The target was a DUF192 domain-containing protein from Aeromicrobium, possibly just one domain of it.

Target sequence: MTRLIVDGRDVAPVEIADTARSRRRGLLGRDGIDGALWLRPCRHVHGLRMRFDLDIAHVTRSGHVIAVDVLRRNRLGSFQRGTASIIEAERGAFEQWGLVAGSHVAAEPAS

Starting nanobody, numbered sequentially along the chain: QVQLQESGGGLVQAGGSLRLSCAASGNLSKLYRVGWYRQAPGKEREFVAAIDLDGDTNYADSVKGRFTISRDNAKNTVYLQMNSLKPEDTAVYYCASGGGAYWGQGTQVTVSS

In silico complex, binder last:
Amino acid sequence: MTRLIVDGRDVAPVEIADTARSRRRGLLGRDGIDGALWLRPCRHVHGLRMRFDLDIAHVTRSGHVIAVDVLRRNRLGSFQRGTASIIEAERGAFEQWGLVAGSHVAAEPAS
Amino acid sequence: QVQLQESGGGLVQAGGSLRLSCAASGNLSKLYRVGWYRQAPGKEREFVAAIDLDGDTNYADSVKGRFTISRDNAKNTVYLQMNSLKPEDTAVYYCASGGGAYWGQGTQVTVSS
Repeated sequence: MTRLIVDGRDVAPVEIADTARSRRRGLLGRDGIDGALWLRPCRHVHGLRMRFDLDIAHVTRSGHVIAVDVLRRNRLGSFQRGTASIIEAERGAFEQWGLVAGSHVAAEPAS
Repeated sequence: QVQLQESGGGLVQAGGSLRLSCAASGNLSKLYRVGWYRQAPGKEREFVAAIDLDGDTNYADSVKGRFTISRDNAKNTVYLQMNSLKPEDTAVYYCASGGGAYWGQGTQVTVSS
């Protein structure tokens, strides 16, 4: 199981969406997610037809979090200069993980 | 750090009702989203219901119309009202925060036919 690392801390499982199909699907049809979905590459997201609100993080190619935001269901996500990928989680999850703008994030296999 | 503790499980006849409670240590309003999950013997854990801080809810199709989730932030408690219970609802019920960071220990619900 791949793990989300935030500032060197293993905080949650993470699913990697790195195909065009998986990025388009995102979290559609789900009632939630355990941990996060990391869309790579991805520059923007929307909440259309989502069943729950999201925390989203804009991440550079080097793993730097440049912005975090809330994406309400049925709203469009913001655009951020420098975004290479986007991490999505259930709204409120980033606070539990300490994931903020300025954090460094990585995905690592479970040890 | 938040701890979650379920209570209110037990044995009930089919057609009956039961109310589960999930007590949060500290301040429940720090958890934007709280949900209930269940696991029956030999099955994978499945989503039941969730409630957001703003009151929005979502439910698994199998429980819609029968179960109601609610939260009382002043009492640091999330509730699951389960009506019209069926033997298929027999499971251990878990309370968990959104994102999966905090899980309770579970409470057994057994519905007899």

Nothing here was measured experimentally; both the structures and the effects on binding are computational predictions.

Relative to the starting nanobody, the CDR3 mutant G98D/Y102F was predicted to bind far worse. The backbone of G98 had hydrogen-bonded to the target's helical Q96, and Y102 had rested against that same residue. The mutant could not be placed reliably, but I suspect an aspartate was unwelcome so near the target's E90. The starting design remained the parent sequence.

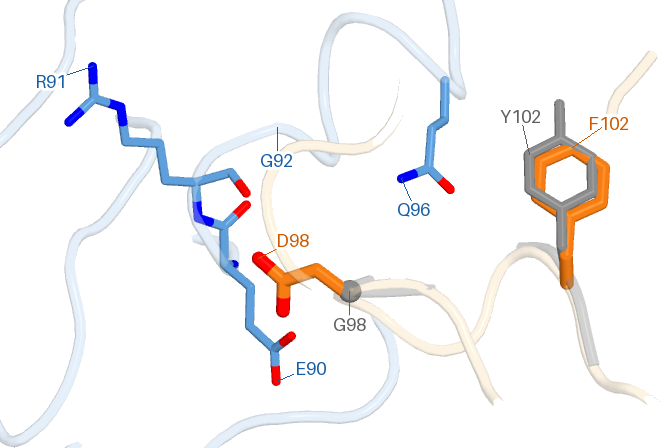
G98D and Y102F on the parent's pose near target E90, R91, G92 and Q96, with old side chains gray, new ones orange and target residues blue. Each close-up shows one of several predicted models, with close polar atoms joined by dashes; the text goes by what most predictions agree on, which may be fewer bonds.

Predicted binding, given K30R and R33H in CDR1, dropped steeply, leaving no dependable model of the complex. K30 had made no lasting contact, whereas R33 had formed a salt bridge with target E90, packed against it and target F52, and hydrogen-bonded to the backbone of target D31. A shorter, mostly neutral histidine could hardly do all that.

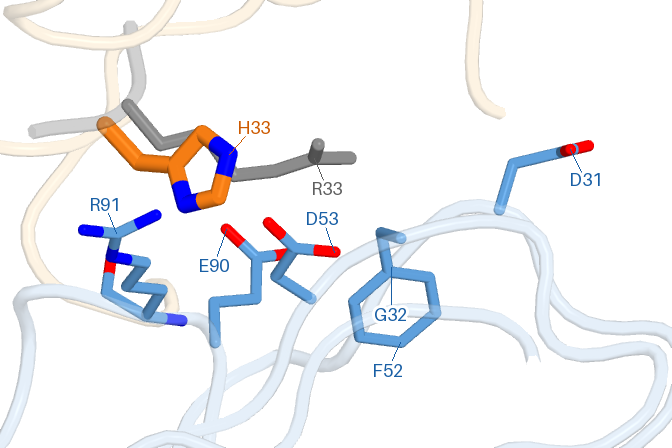
R33H beside target D31, G32, F52, D53, E90 and R91.

The way I saw the prediction, K30N in CDR1 with G99K in CDR3 was a heavy loss for binding. G99 had only grazed target D34, G35, E90, A93 and W97. No clear binding mode emerged, and lysine may simply have been too large there, despite the nearby acids.

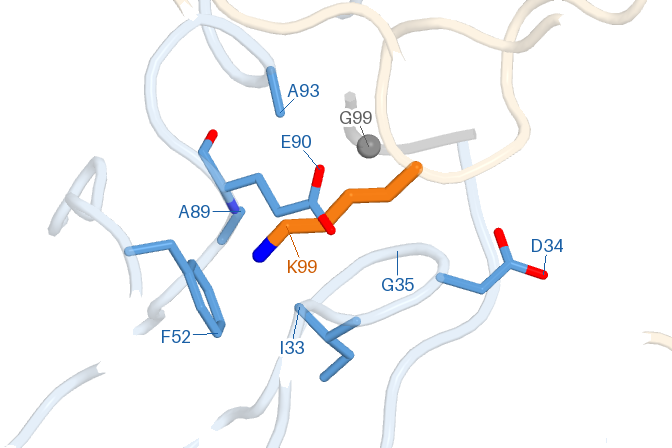
G99K on the parent's pose, among target I33, D34, G35, F52, A89, E90 and A93.

The Y59L/A101D mutant was expected to bind far less tightly than the parent sequence. Y59 in CDR2 had just brushed target D31, while A101 in CDR3 had packed against target Q96. With no trustworthy structure, I could only guess that a charge suited that small contact poorly.

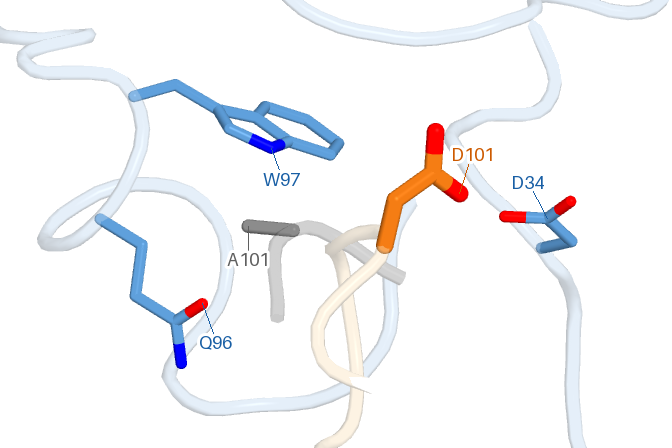
A101D with target D34, Q96 and W97.

Relative to the parent sequence, D56Y with S97Q was computed to bind much worse. D56 in CDR2 had lain against target R73, and S97 in CDR3 had hydrogen-bonded to target Q96. Both replacements added bulk, and glutamine would put its polar group farther out than serine, but the uncertain model implicated neither in particular.

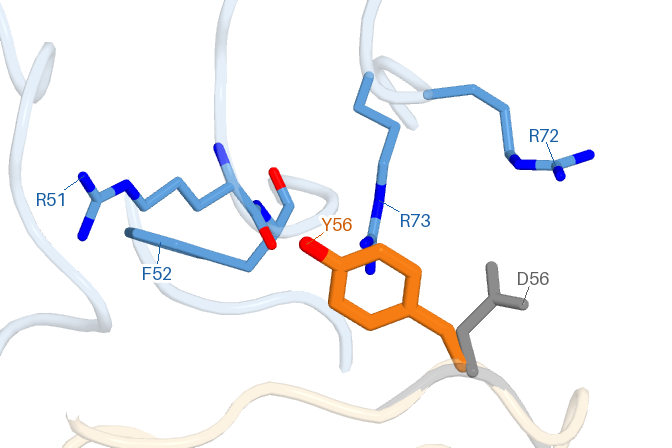
D56Y on the parent's pose, near target R51, F52, R72 and R73.

With Y32I and G98L, computed binding fell sharply and the nanobody found no settled position. Y32 in CDR1 had both packed against and hydrogen-bonded to target R91. Isoleucine offered neither the ring nor the hydroxyl, and leucine may have crowded the target surface beside G98.

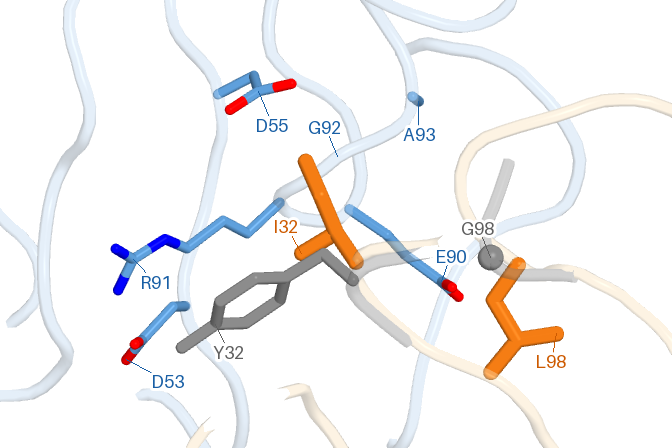
Y32I and G98L on the parent's pose, with target D53, D55, E90, R91, G92 and A93.

I read Y32L with S97P as a large predicted loss, again without a credible complex. Leucine could not reproduce the tyrosine's polar contact with target R91. Proline, for its part, removed the hydroxyl near target Q96 and would constrain the backbone at the base of CDR3.

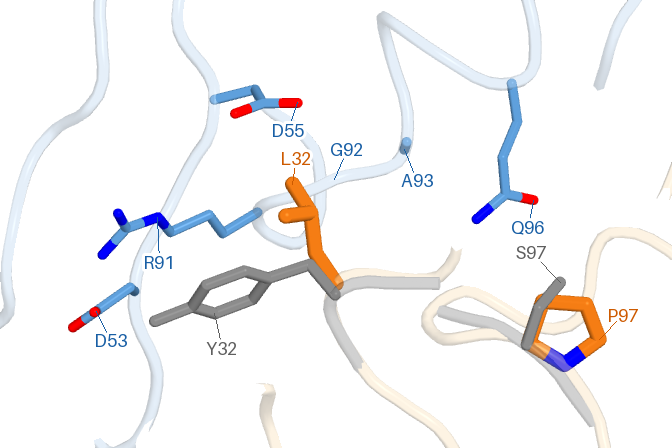
Y32L and S97P on the parent's pose, with target D53, D55, R91, G92, A93 and Q96.

The R33Q/S97N mutant was predicted to hold the target far more weakly than the parent sequence, and its orientation was unresolved. Both new amides could in principle hydrogen-bond, but glutamine had no charge for the salt bridge to target E90, and asparagine may not have matched serine's geometry at target Q96.

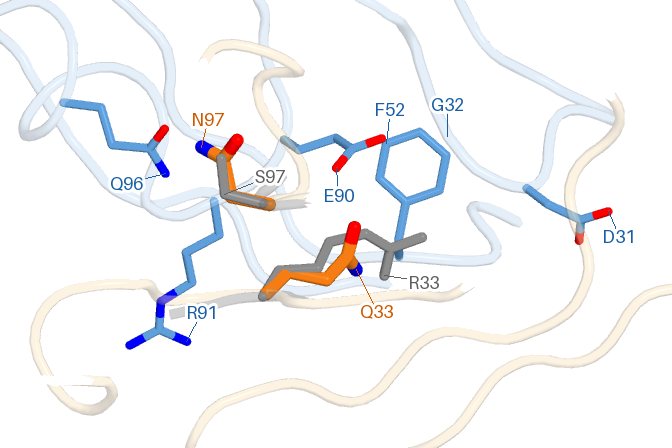
R33Q and S97N on the parent's pose, with target D31, G32, F52, E90, R91 and Q96.

Compared with the parent sequence, Y32E with S97Q was predicted to bind far worse. A glutamate might have paired with target R91, yet no convincing complex formed. Losing the flat aromatic face against that arginine could have mattered, though disturbing the hydrogen bond from S97 to target Q96 was another candidate.

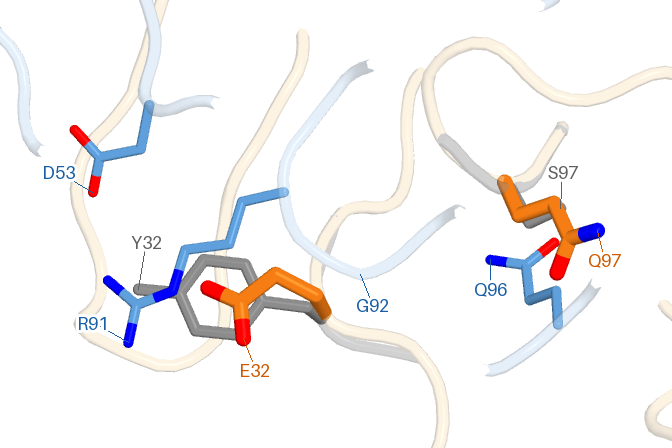
Y32E and S97Q on the parent's pose, near target D53, R91, G92 and Q96.

Modelled binding, given D56Y and G99N, dropped a long way, with no reliable placement. The tyrosine changed the contact with target R73, while the asparagine put a side chain where glycine had skimmed target A93 and W97. As with G99K, lack of room was plausible but unproven.

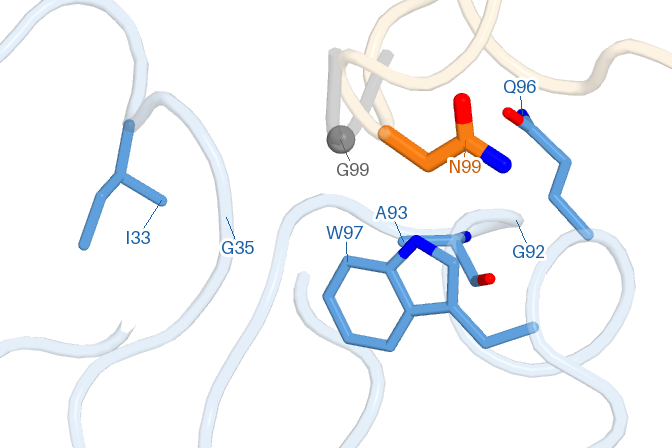
G99N on the parent's pose, among target I33, G35, G92, A93, Q96 and W97.

To my eye, Y32E with N58Y was a severe loss for predicted binding. N58 in CDR2 had hydrogen-bonded to the backbone of target D31, a job for which tyrosine was probably too long. The mutant also gave up the ring against target R91, and its poorly defined complex could not separate these effects.

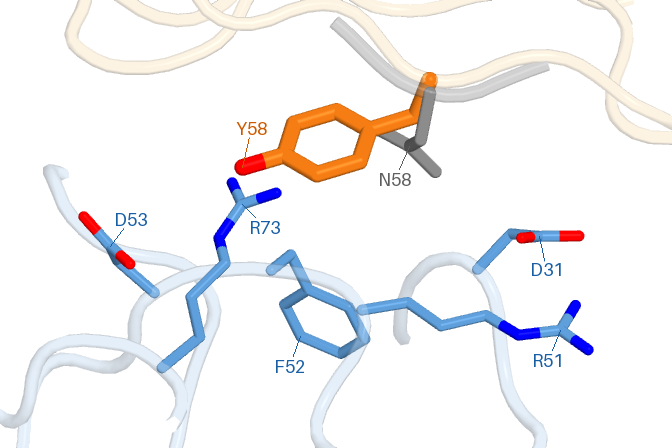
N58Y on the parent's pose, near target D31, R51, F52, D53 and R73.

The D52Y/S97R mutant was expected to bind much less tightly than the parent sequence. D52 in CDR2 had formed a salt bridge with target R73, while sitting close to the like charge of target D53. Tyrosine would remove attraction and repulsion together, and arginine was far longer than the serine facing target Q96. No believable arrangement emerged, so the starting design was still the parent.

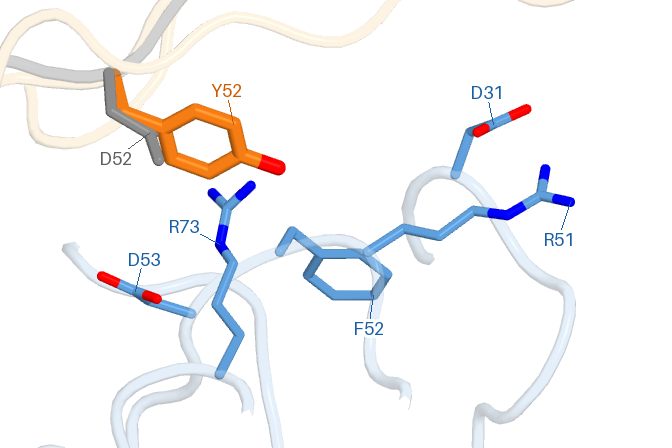
D52Y on the parent's pose, with target D31, R51, F52, D53 and R73.

Relative to the parent sequence, G98A with G100M in CDR3 was predicted to bind better. In place of glycine's backbone hydrogen bond to target Q96, A98 packed against target E90, G92 and A93, where the strand leads into the helix. Position 100 went from grazing target D34 to grazing Q96. Meanwhile A101 and Y102 lost their packing on target Q96, and R33 its packing on target E90. I inferred that a methyl group fitted where aspartate and leucine may not have, although the methionine could have contributed. This mutant became the parent sequence.

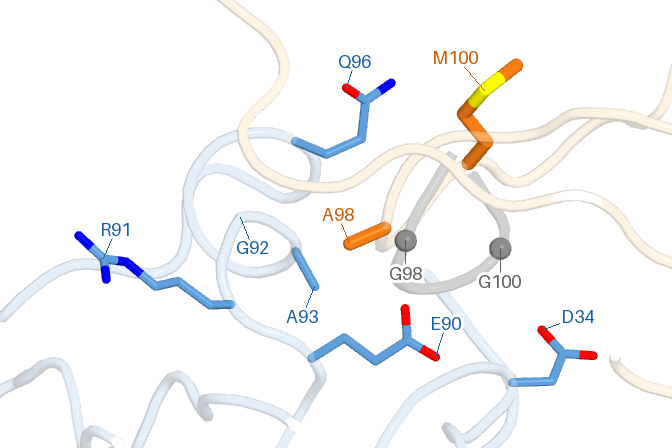
G98A and G100M with target D34, E90, R91, G92, A93 and Q96.

Predicted binding, given D56S and Y59N in CDR2, rose. Position 56 by now made only glancing contact with target R73, as did position 59 with target D31, and neither contact changed on replacement. R33 regained its packing against target E90, but the local contacts did not explain the improvement. Both replacements were carried into the new parent sequence.

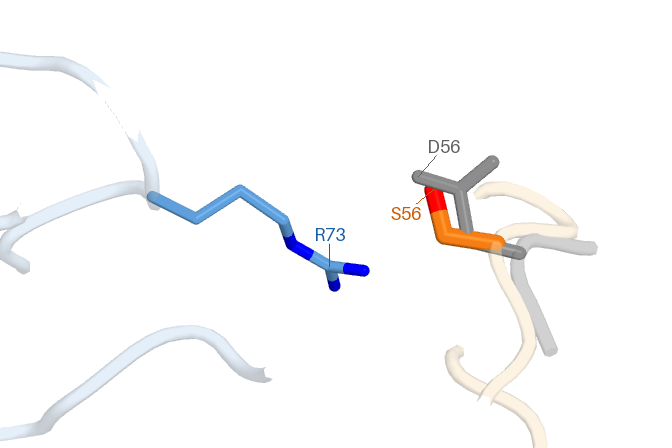
D56S beside target R73.

As I read the calculation, R33P with N59H was a major loss for predicted binding, and the complex was no longer well defined. N59 had been marginal at target D31. Proline, however, erased the arginine's interactions with target D31, F52 and E90, making it the likelier cause, in keeping with the histidine and glutamine mutants at position 33.

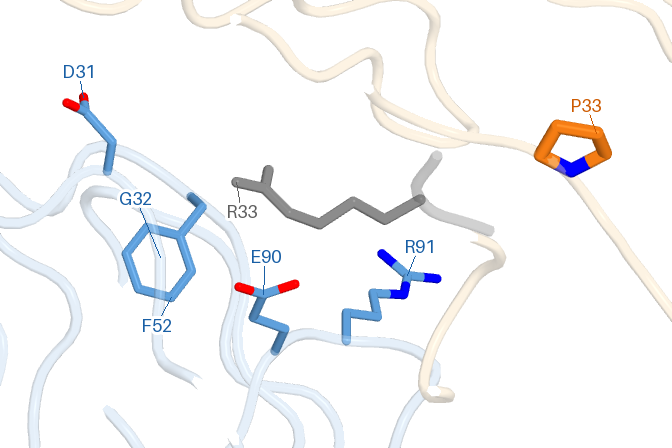
R33P on the parent's pose, with target D31, G32, F52, E90 and R91.

The S56D/N59D mutant was expected to bind about as well as the parent sequence, which was retained. D56 only brushed target R72 and R73, without a salt bridge, and D59 stayed at the fringe of target D31. Both positions seemed peripheral enough to accept a charge, and the earlier gain apparently did not require serine at 56.

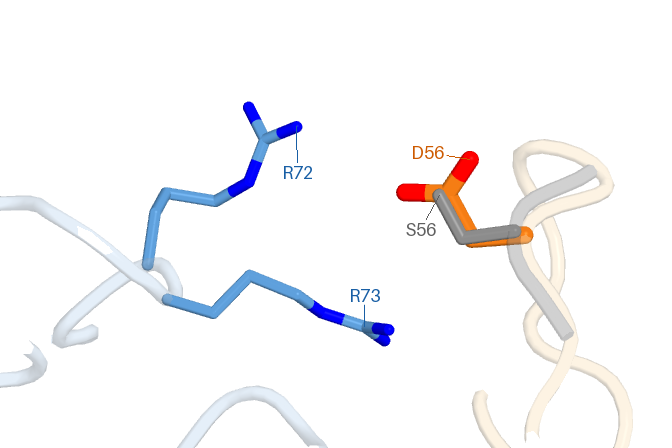
S56D near target R72 and R73.

Relative to the parent sequence, N58Q with A98G was predicted to bind worse. Q58 still hydrogen-bonded to target D31, though no longer to its backbone, and it packed against target R51, while S56 gained a hydrogen bond to target R73. G98, however, merely skimmed target E90, G92, A93 and Q96. The lost alanine packing seemed to outweigh the additions, though the glutamine may have shared the blame, and neither replacement was kept.

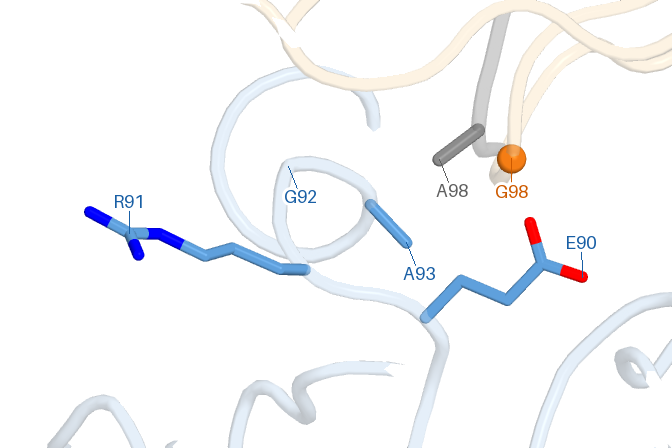
A98G with target E90, R91, G92 and A93.

The best design overall therefore carried D56S, Y59N, G98A and G100M. It had a confidently modelled interface and was predicted to bind far better than the starting nanobody.

Final sequence: QVQLQESGGGLVQAGGSLRLSCAASGNLSKLYRVGWYRQAPGKEREFVAAIDLDGSTNNADSVKGRFTISRDNAKNTVYLQMNSLKPEDTAVYYCASAGMAYWGQGTQVTVSS

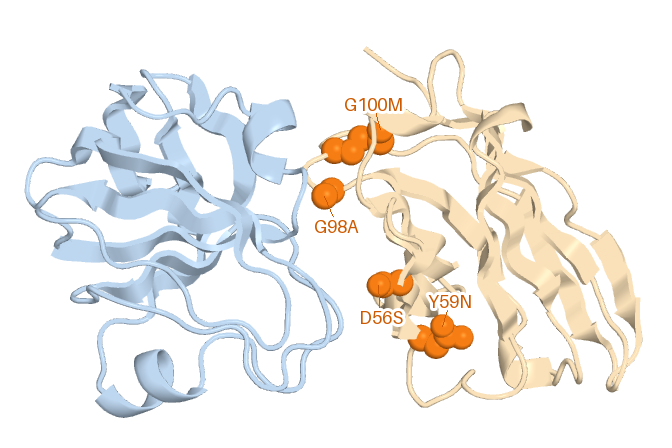
The whole final complex, with the target pale blue, the nanobody pale orange and side chains that differ from the start as orange spheres.

For this target, the predictions favored an arginine at binder position 33, bridging target E90, F52 and the D31 backbone, and a tyrosine at 32, offering target R91 both a ring and a hydrogen bond. Binder D52 supplied an acid for target R73, although it and binder D54 lay close to target D53. Binder N58 gave the target's D31 backbone a short amide partner, and framework F47 packed against the same residue. In CDR3 the preference was for small residues: alanine at 98 against target E90, G92 and A93, and glycine at 99, whose backbone hydrogen-bonded to target W97 in the final model. Positions 56 and 59 tolerated small polar or acidic side chains.

The predictions argued against replacing binder Y32 or R33, enlarging S97 or G99, or putting anything bigger than alanine at 98. Since every mutant carried two replacements, these preferences were inferences from pairs rather than isolated effects.